The binder covers a largely nonpolar surface on its target, where a helical stretch rich in tryptophan and proline lies beside a loop bearing tyrosines and a leucine. The target is a coenzyme Q-binding protein COQ10 START domain-containing protein from Pleosporomycetidae, and the binder is a 94-residue minibinder.

Target sequence, possibly one domain of the protein: MSPVFTAAYECRIHASAAVVWNLLIDISTWPDWNPFVPSADILDSADASSTQTSNEKKIKLGQRLRFHSVMGTQQHTTVERVTVLETPSSPPSPPDHSGTPDLSSPHVYRVGWDLESYPSYLMRTTRDNVVEVGESGAESIYKTKEDFFGPLAWPTKWVAGKKVQMGLEEWAEGLKKAAESGSKIA

Starting binder: EEWTFEWVGNKLVATSPSGVTLSYTPEELYTLASEEKEKEIGQPNPEQGKKLREARKKLRKAKTKEEKREALTDVARVGLEIGFKFQAEEEAKQ

Computed backbone of the complex, before any changes:
Amino acid sequence: MSPVFTAAYECRIHASAAVVWNLLIDISTWPDWNPFVPSADILDSADASSTQTSNEKKIKLGQRLRFHSVMGTQQHTTVERVTVLETPSSPPSPPDHSGTPDLSSPHVYRVGWDLESYPSYLMRTTRDNVVEVGESGAESIYKTKEDFFGPLAWPTKWVAGKKVQMGLEEWAEGLKKAAESGSKIA
Amino acid sequence: EEWTFEWVGNKLVATSPSGVTLSYTPEELYTLASEEKEKEIGQPNPEQGKKLREARKKLRKAKTKEEKREALTDVARVGLEIGFKFQAEEEAKQ
């Protein structure tokens, strides 16, 4: 099924993919760089006994997150479920059915989530974030997109599509600035 | 099957039969009613185009806050109907 619409943005970041990734997956950093989603909460503590030892709030596969988004003067709250979390140090995905190792994948970091605020028959979204290692290893390419599905995606496209696109751009440019500044002393 | 609509403060809240809610600001509803947005939405079929234009005409004729709110509610209702129709048509193509 093709999405009703897609918002997407891509930029080159003059910082290593690991630096970019560490900012992206640590929601405690988002207030400092993320104008689109300046704060978020982890709703399902998978390891409550260990979460008190750090101010870091790192995204983990299977978690439910609450995003507090800002679009213009309006604030929105959504619930998102982390459905994809991949790093270069992770074992590769299972081989394809041919038994051939998947050597076509670049060294990438990937995190994605699906909207859970609405029943999927009304609206479903998928957010995909990819950080690719650049040519020199000192640079990276950040790609983000969000696909919208279902009957409520049509009015969403019409009244908020430009604001969503701007939000993704602000997210990506904020991440870029933070990563490029983070190569200095903290 | 039938959505309900209620103004809560300066927002129109639409509630599905199953209790799912979404809200619109008046600015969003004026955008949805505009001729520019009608061109972007396109022509799913003549009946839906007619419904949107009728809602826009009602909004243009509205003189009081209450009349404007009623017309904006019609815009929201028509927008939801159009979205569900588009979705059904896209699914039928599969």

Nothing here comes from an experiment: all structures and effects on binding are computed. Each mutant is built on, and compared with, the current lead, meaning the best design so far.

## Mutant 1: E40D

E40D, in the binder's second helix, is strongly disfavored by the calculation. Glu40 only grazes the target's Lys157, while Asp40 makes a backbone hydrogen bond to target Trp158. Elsewhere, binder Lys37 loses its hydrogen bond to the Trp158 backbone, and binder Glu90 leaves target Trp154. The charge is unchanged, so side-chain length may matter here.

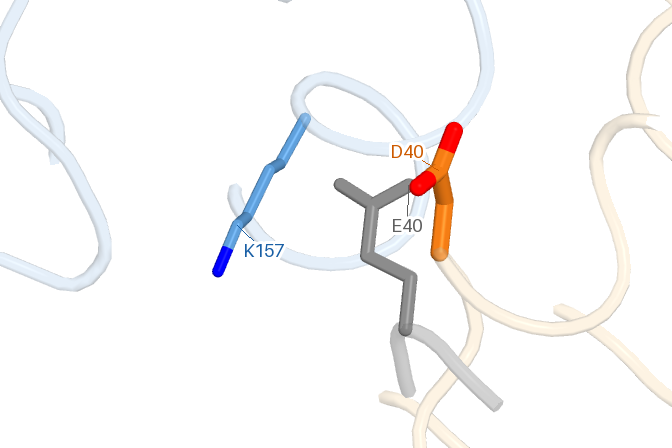
E40D beside target Lys157, with the old side chain in gray, the new one in orange and the target residue in blue. Here and below, any dashes link polar atoms that lie close in one sampled model; only those that persist from model to model count as bonds in the text.

## Mutant 2: Q87L

Q87L, in the fourth helix, is predicted to be highly deleterious. Gln87 rests against the target's Gly150 and Pro151 and hydrogen-bonds to its Trp154. With leucine, no reliable binding arrangement emerges. Leucine cannot form that side-chain bond, which may help to position the binder.

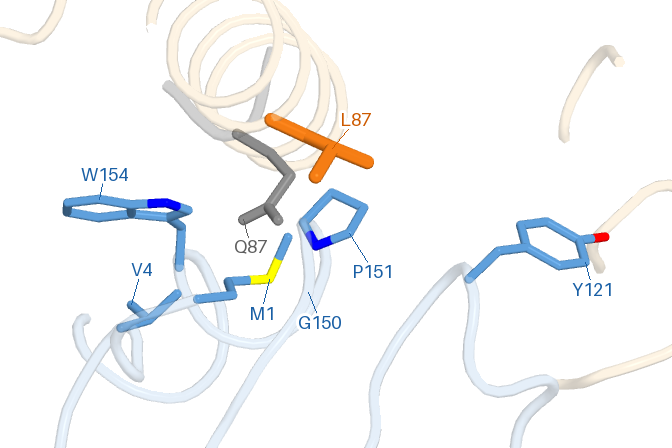
Q87L with nearby target residues, including Gly150, Pro151 and Trp154.

## Mutant 3: E28K

The calculation disfavors E28K, a charge reversal in the first helix. Lys28 keeps the glutamate's contact with target Val159 and adds a hydrogen bond to target Gln74, but binder Glu90 loses its packing against target Trp154. An extra hydrogen bond need not improve the interface as a whole.

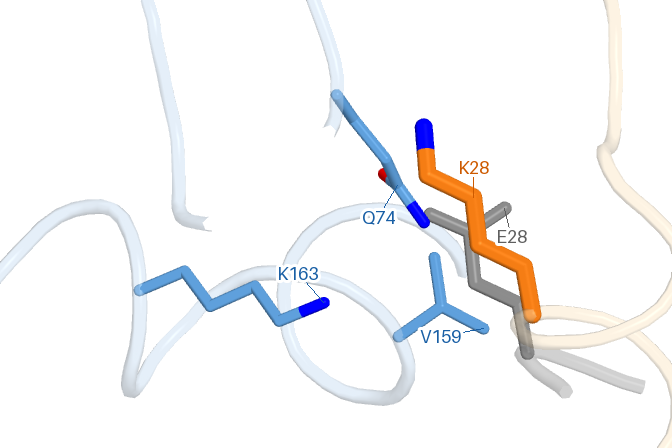
E28K among target Gln74, Val159 and Lys163.

## Mutant 4: E40A

E40A, which strips the acidic group from this second-helix position, is heavily disfavored by the calculation. The mutant cannot be placed on the target with confidence. Glu40's faint contact with target Lys157 hardly explains so large an effect, although the alanine and aspartate results together suggest a preference for a long acidic side chain.

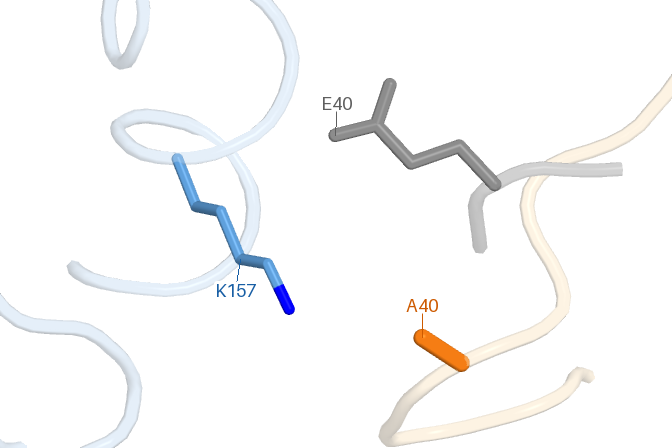
E40A near target Lys157, with the mutant laid onto the current lead's pose.

## Mutant 5: G83M

A severely deleterious effect is predicted for G83M, in the fourth helix. Gly83 lies just within reach of the target's Pro151, Trp154, Pro155 and Trp158, and the methionine mutant has no dependable pose. The binder's helix probably passes too close to the target to fit a bulky side chain.

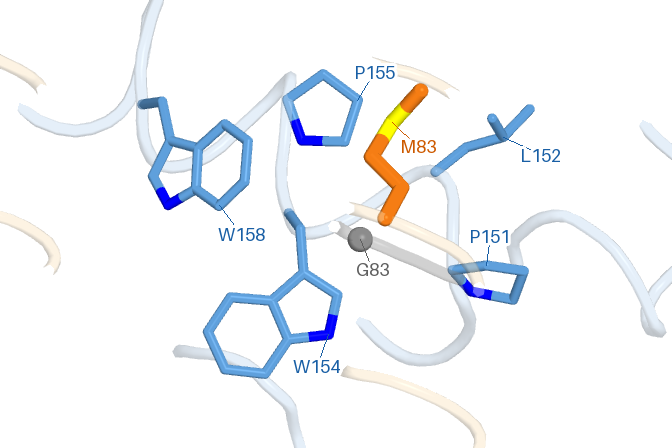
G83M facing target Pro151, Leu152, Trp154, Pro155 and Trp158.

## Mutant 6: G79F and Q87I

Together, the fourth-helix mutations G79F and Q87I are strongly disfavored by the calculation. In the current lead, Gly79 skims target Trp158 and Gln87 hydrogen-bonds to target Trp154; in the mutant, the binder's placement is uncertain. Crowding by phenylalanine, loss of the glutamine amide, or both could be responsible.

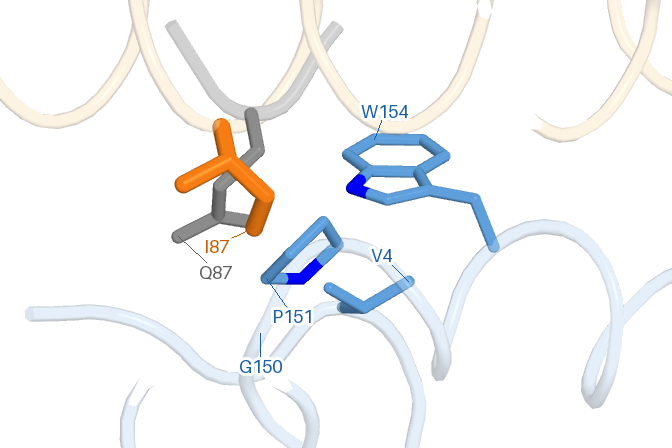
Q87I near target Val4, Gly150, Pro151 and Trp154, with the mutant laid onto the current lead's pose.

## Mutant 7: S18E and L22I

S18E, in a loop, and L22I, in the third strand, are jointly predicted to be beneficial. Glu18 hydrogen-bonds to target Tyr121 as the serine does, and Ile22 retains the leucine's contact with target Leu152, while binder Phe84 loses its own contact there. These contacts do not explain the gain, and neither mutation can be credited alone. Both are carried forward in the current lead.

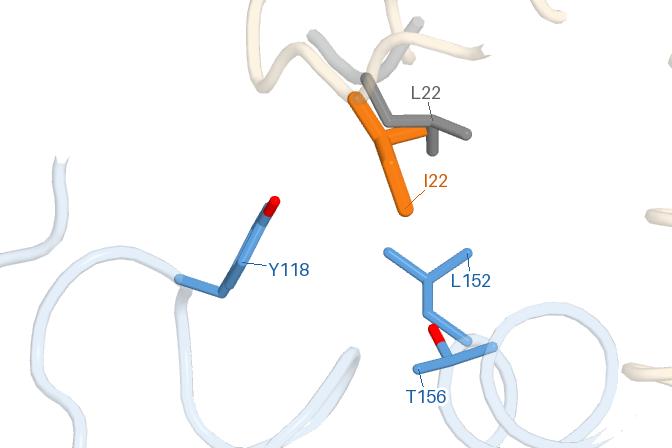
L22I with target Tyr118, Leu152 and Thr156.

## Mutant 8: E18D

Shortening the new loop residue with E18D is predicted to be neutral. Aspartate preserves the hydrogen bond to target Tyr121, suggesting that the loop accommodates either length. The current lead keeps Glu18.

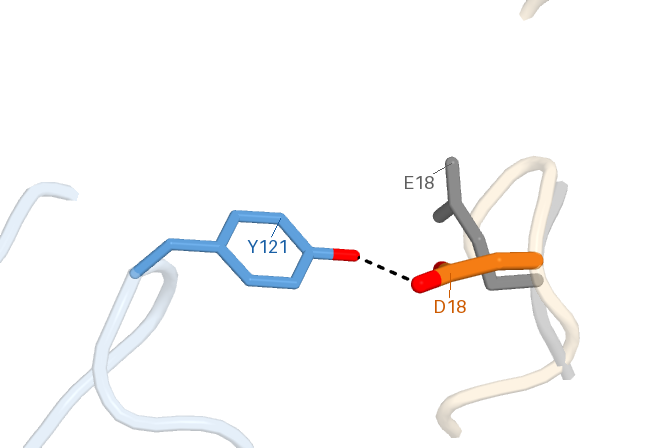
E18D beside target Tyr121.

## Mutant 9: T25N and K37Y

The calculation disfavors the pairing of T25N, in the loop before the first helix, with K37Y, in the second helix. Thr25 both touches and hydrogen-bonds to target Gln74, which Asn25 scarcely reaches. Tyr37 retains the lysine's packing and hydrogen bond at target Trp158. Binder Trp3 and Tyr24 also lose contact with target Leu152 and Val159, respectively. A looser fit around the loop is a plausible cause, but the tyrosine may contribute.

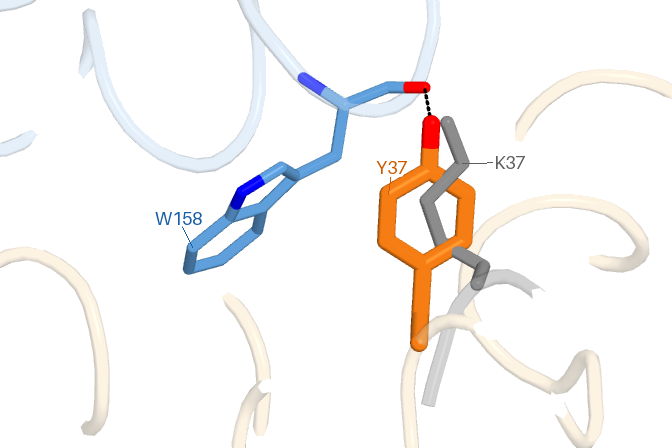
K37Y against target Trp158.

## Mutant 10: T25S and E28S

Introducing two serines, T25S in the loop and E28S in the first helix, is predicted to be highly deleterious. Ser25 maintains the contacts with target Gln74, and Ser28 still meets target Val159, but binder Tyr24 no longer does. The smaller side chains may leave this patch less well filled.

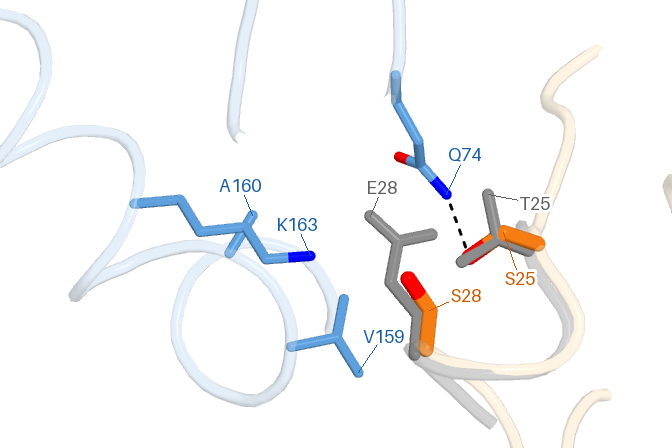
T25S and E28S with target Gln74, Val159, Ala160 and Lys163.

## Mutant 11: E27Y and K37Y

E27Y and K37Y, in the first and second helices, are sharply disfavored by the calculation. Either residue at position 27 merely brushes target Lys163. Tyr37 still lies against target Trp158, this time without the hydrogen bond to its backbone. Both mutants containing K37Y fare poorly, but each has another mutation, so its share is unknown.

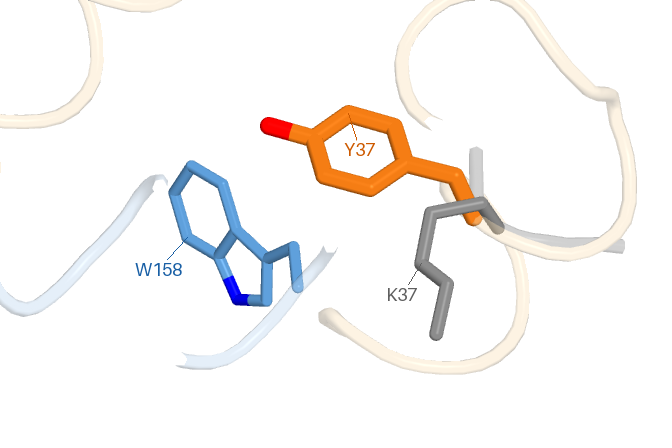
K37Y next to target Trp158.

## Mutant 12: P44K

P44K, in the second helix, is favored by the calculation. Pro44 has no consistent contact with the target, whereas Lys44 lies against its Trp154. Binder Glu40 also gains a salt bridge to target Lys157, although binder Lys37 gives up its hydrogen bond to the backbone of target Trp158.

Lysine's long hydrocarbon stem suits an aromatic surface, and removing a proline may let the helix settle differently. The salt bridge also offers a possible reason for the earlier sensitivity of Glu40. This mutant becomes the current lead.

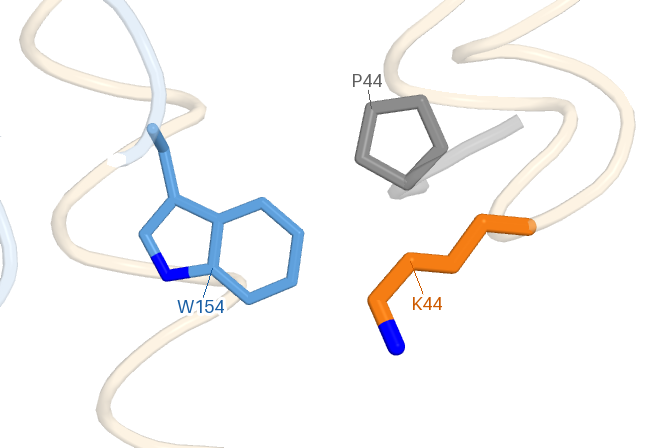
P44K beside target Trp154, with the previous binder laid onto the new pose.

## Mutant 13: T25S

On its own, the loop mutation T25S is predicted to be neutral. Thr25 rests against target Gln74 in the current lead, and serine trades that packing for a hydrogen bond. This points to E28S, or the combination, as the problem in the double-serine mutant, though the lead has changed since then. Thr25 stays.

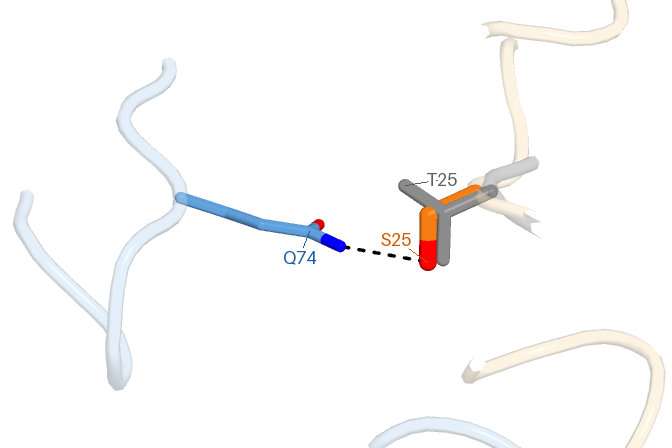
T25S beside target Gln74.

## Mutant 14: K44R

The calculation is essentially indifferent to K44R, in the second helix. Arginine keeps the positive charge but makes only glancing contact with target Trp154. The predicted benefit of P44K may therefore owe more to charge or to removing proline than to lysine's packing. Lys44 is retained.

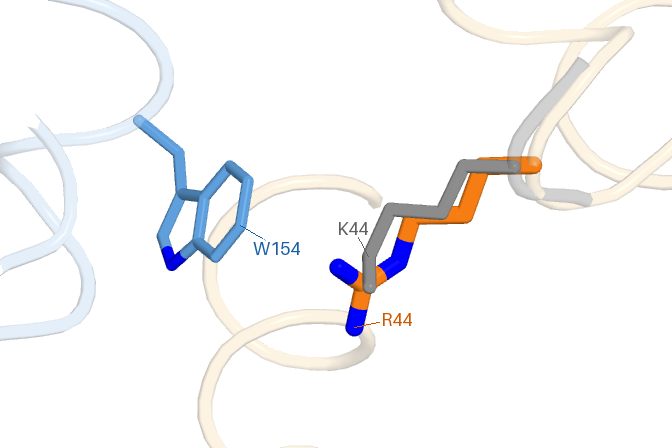
K44R near target Trp154.

## Mutant 15: Y24F

A neutral effect is predicted for Y24F, which removes a hydroxyl in the third strand. Tyr24 sits against target Val159, while Phe24 only skims target Pro155. Binder Glu91 gains a contact with target Met1, which may offset the loss. The current lead is unchanged.

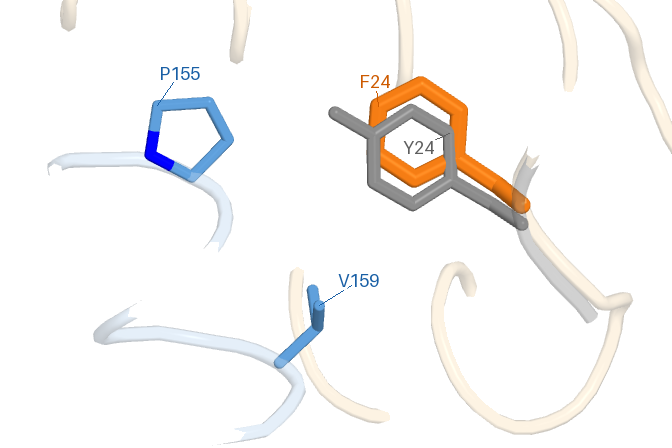
Y24F with target Pro155 and Val159.

## Mutant 16: G83L

The calculation strongly disfavors G83L, in the fourth helix. As with methionine, no trustworthy pose is found. Both results suggest that the space between Gly83 and the target's proline and tryptophan rings is too tight for a large side chain, however well its hydrophobicity matches.

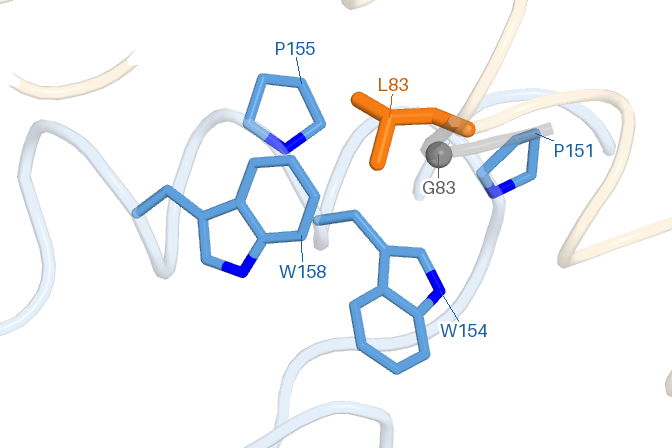
G83L facing target Pro151, Trp154, Pro155 and Trp158.

## Mutant 17: E18D

E18D, now made in the presence of Lys44, is again predicted to be neutral. Either acidic residue hydrogen-bonds from the loop to target Tyr121, and Glu18 remains.

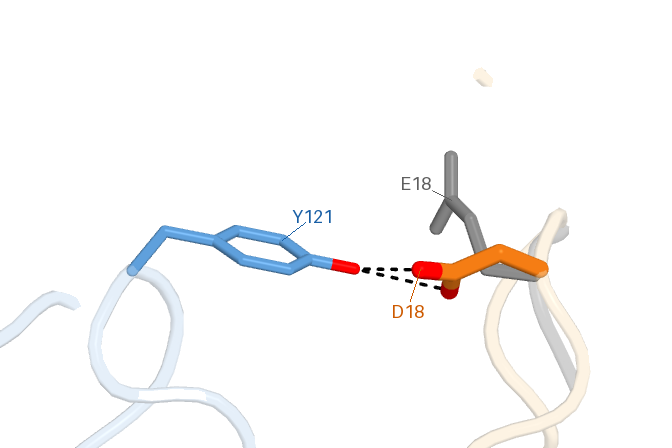
E18D with target Tyr121.

## What the target wants

The best design carries S18E, L22I and P44K. The calculation favors it strongly over the starting binder and predicts its interface with confidence.

Final binder: EEWTFEWVGNKLVATSPEGVTISYTPEELYTLASEEKEKEIGQKNPEQGKKLREARKKLRKAKTKEEKREALTDVARVGLEIGFKFQAEEEAKQ

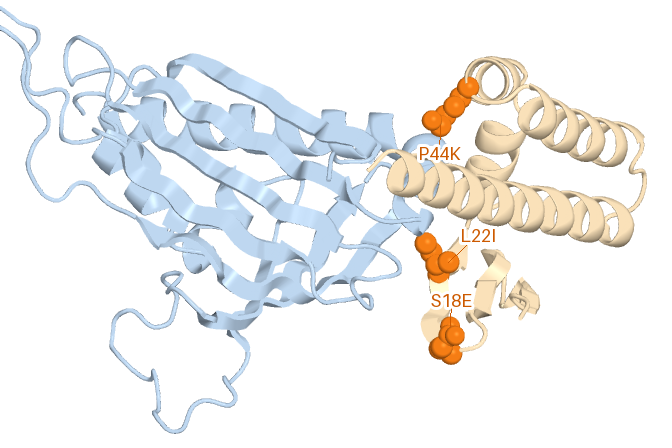
The final complex, with the target in pale blue, the binder in pale orange and the side chains from S18E, L22I and P44K as orange spheres.

The predictions favor broad nonpolar coverage of the target's helical stretch. Binder Leu32, Lys37, Ile41, Ile82 and Phe86 surround target Trp158, while binder Lys44, Phe86 and Glu90 meet target Trp154. Binder Tyr24, Glu28 and Leu32 cover target Val159. Alongside, the hydrophobic binder residues Trp3, Val20, Ile22 and Phe84 spread over the target's Tyr118, Pro119, Leu122, Pro151 and Leu152, with Ile22 now against Tyr118.

Within that framework, the predictions favor a binder with glycine at 83, a hydrogen-bonding glutamine at 87, a full-length glutamate at 40, and glutamate over lysine at 28. They prefer lysine or arginine to proline at 44. There is latitude for either acid at 18, either tyrosine or phenylalanine at 24, and threonine or serine at 25.

The calculation argues against adding bulk at 83, replacing Gln87 with an aliphatic residue, shortening Glu40, or shrinking positions 25 and 28 together. Tyrosine at 37 and phenylalanine at 79 are suspect, though seen only in combinations. Gly83 and Glu40 show that a binder residue with little initial contact is not necessarily free to change.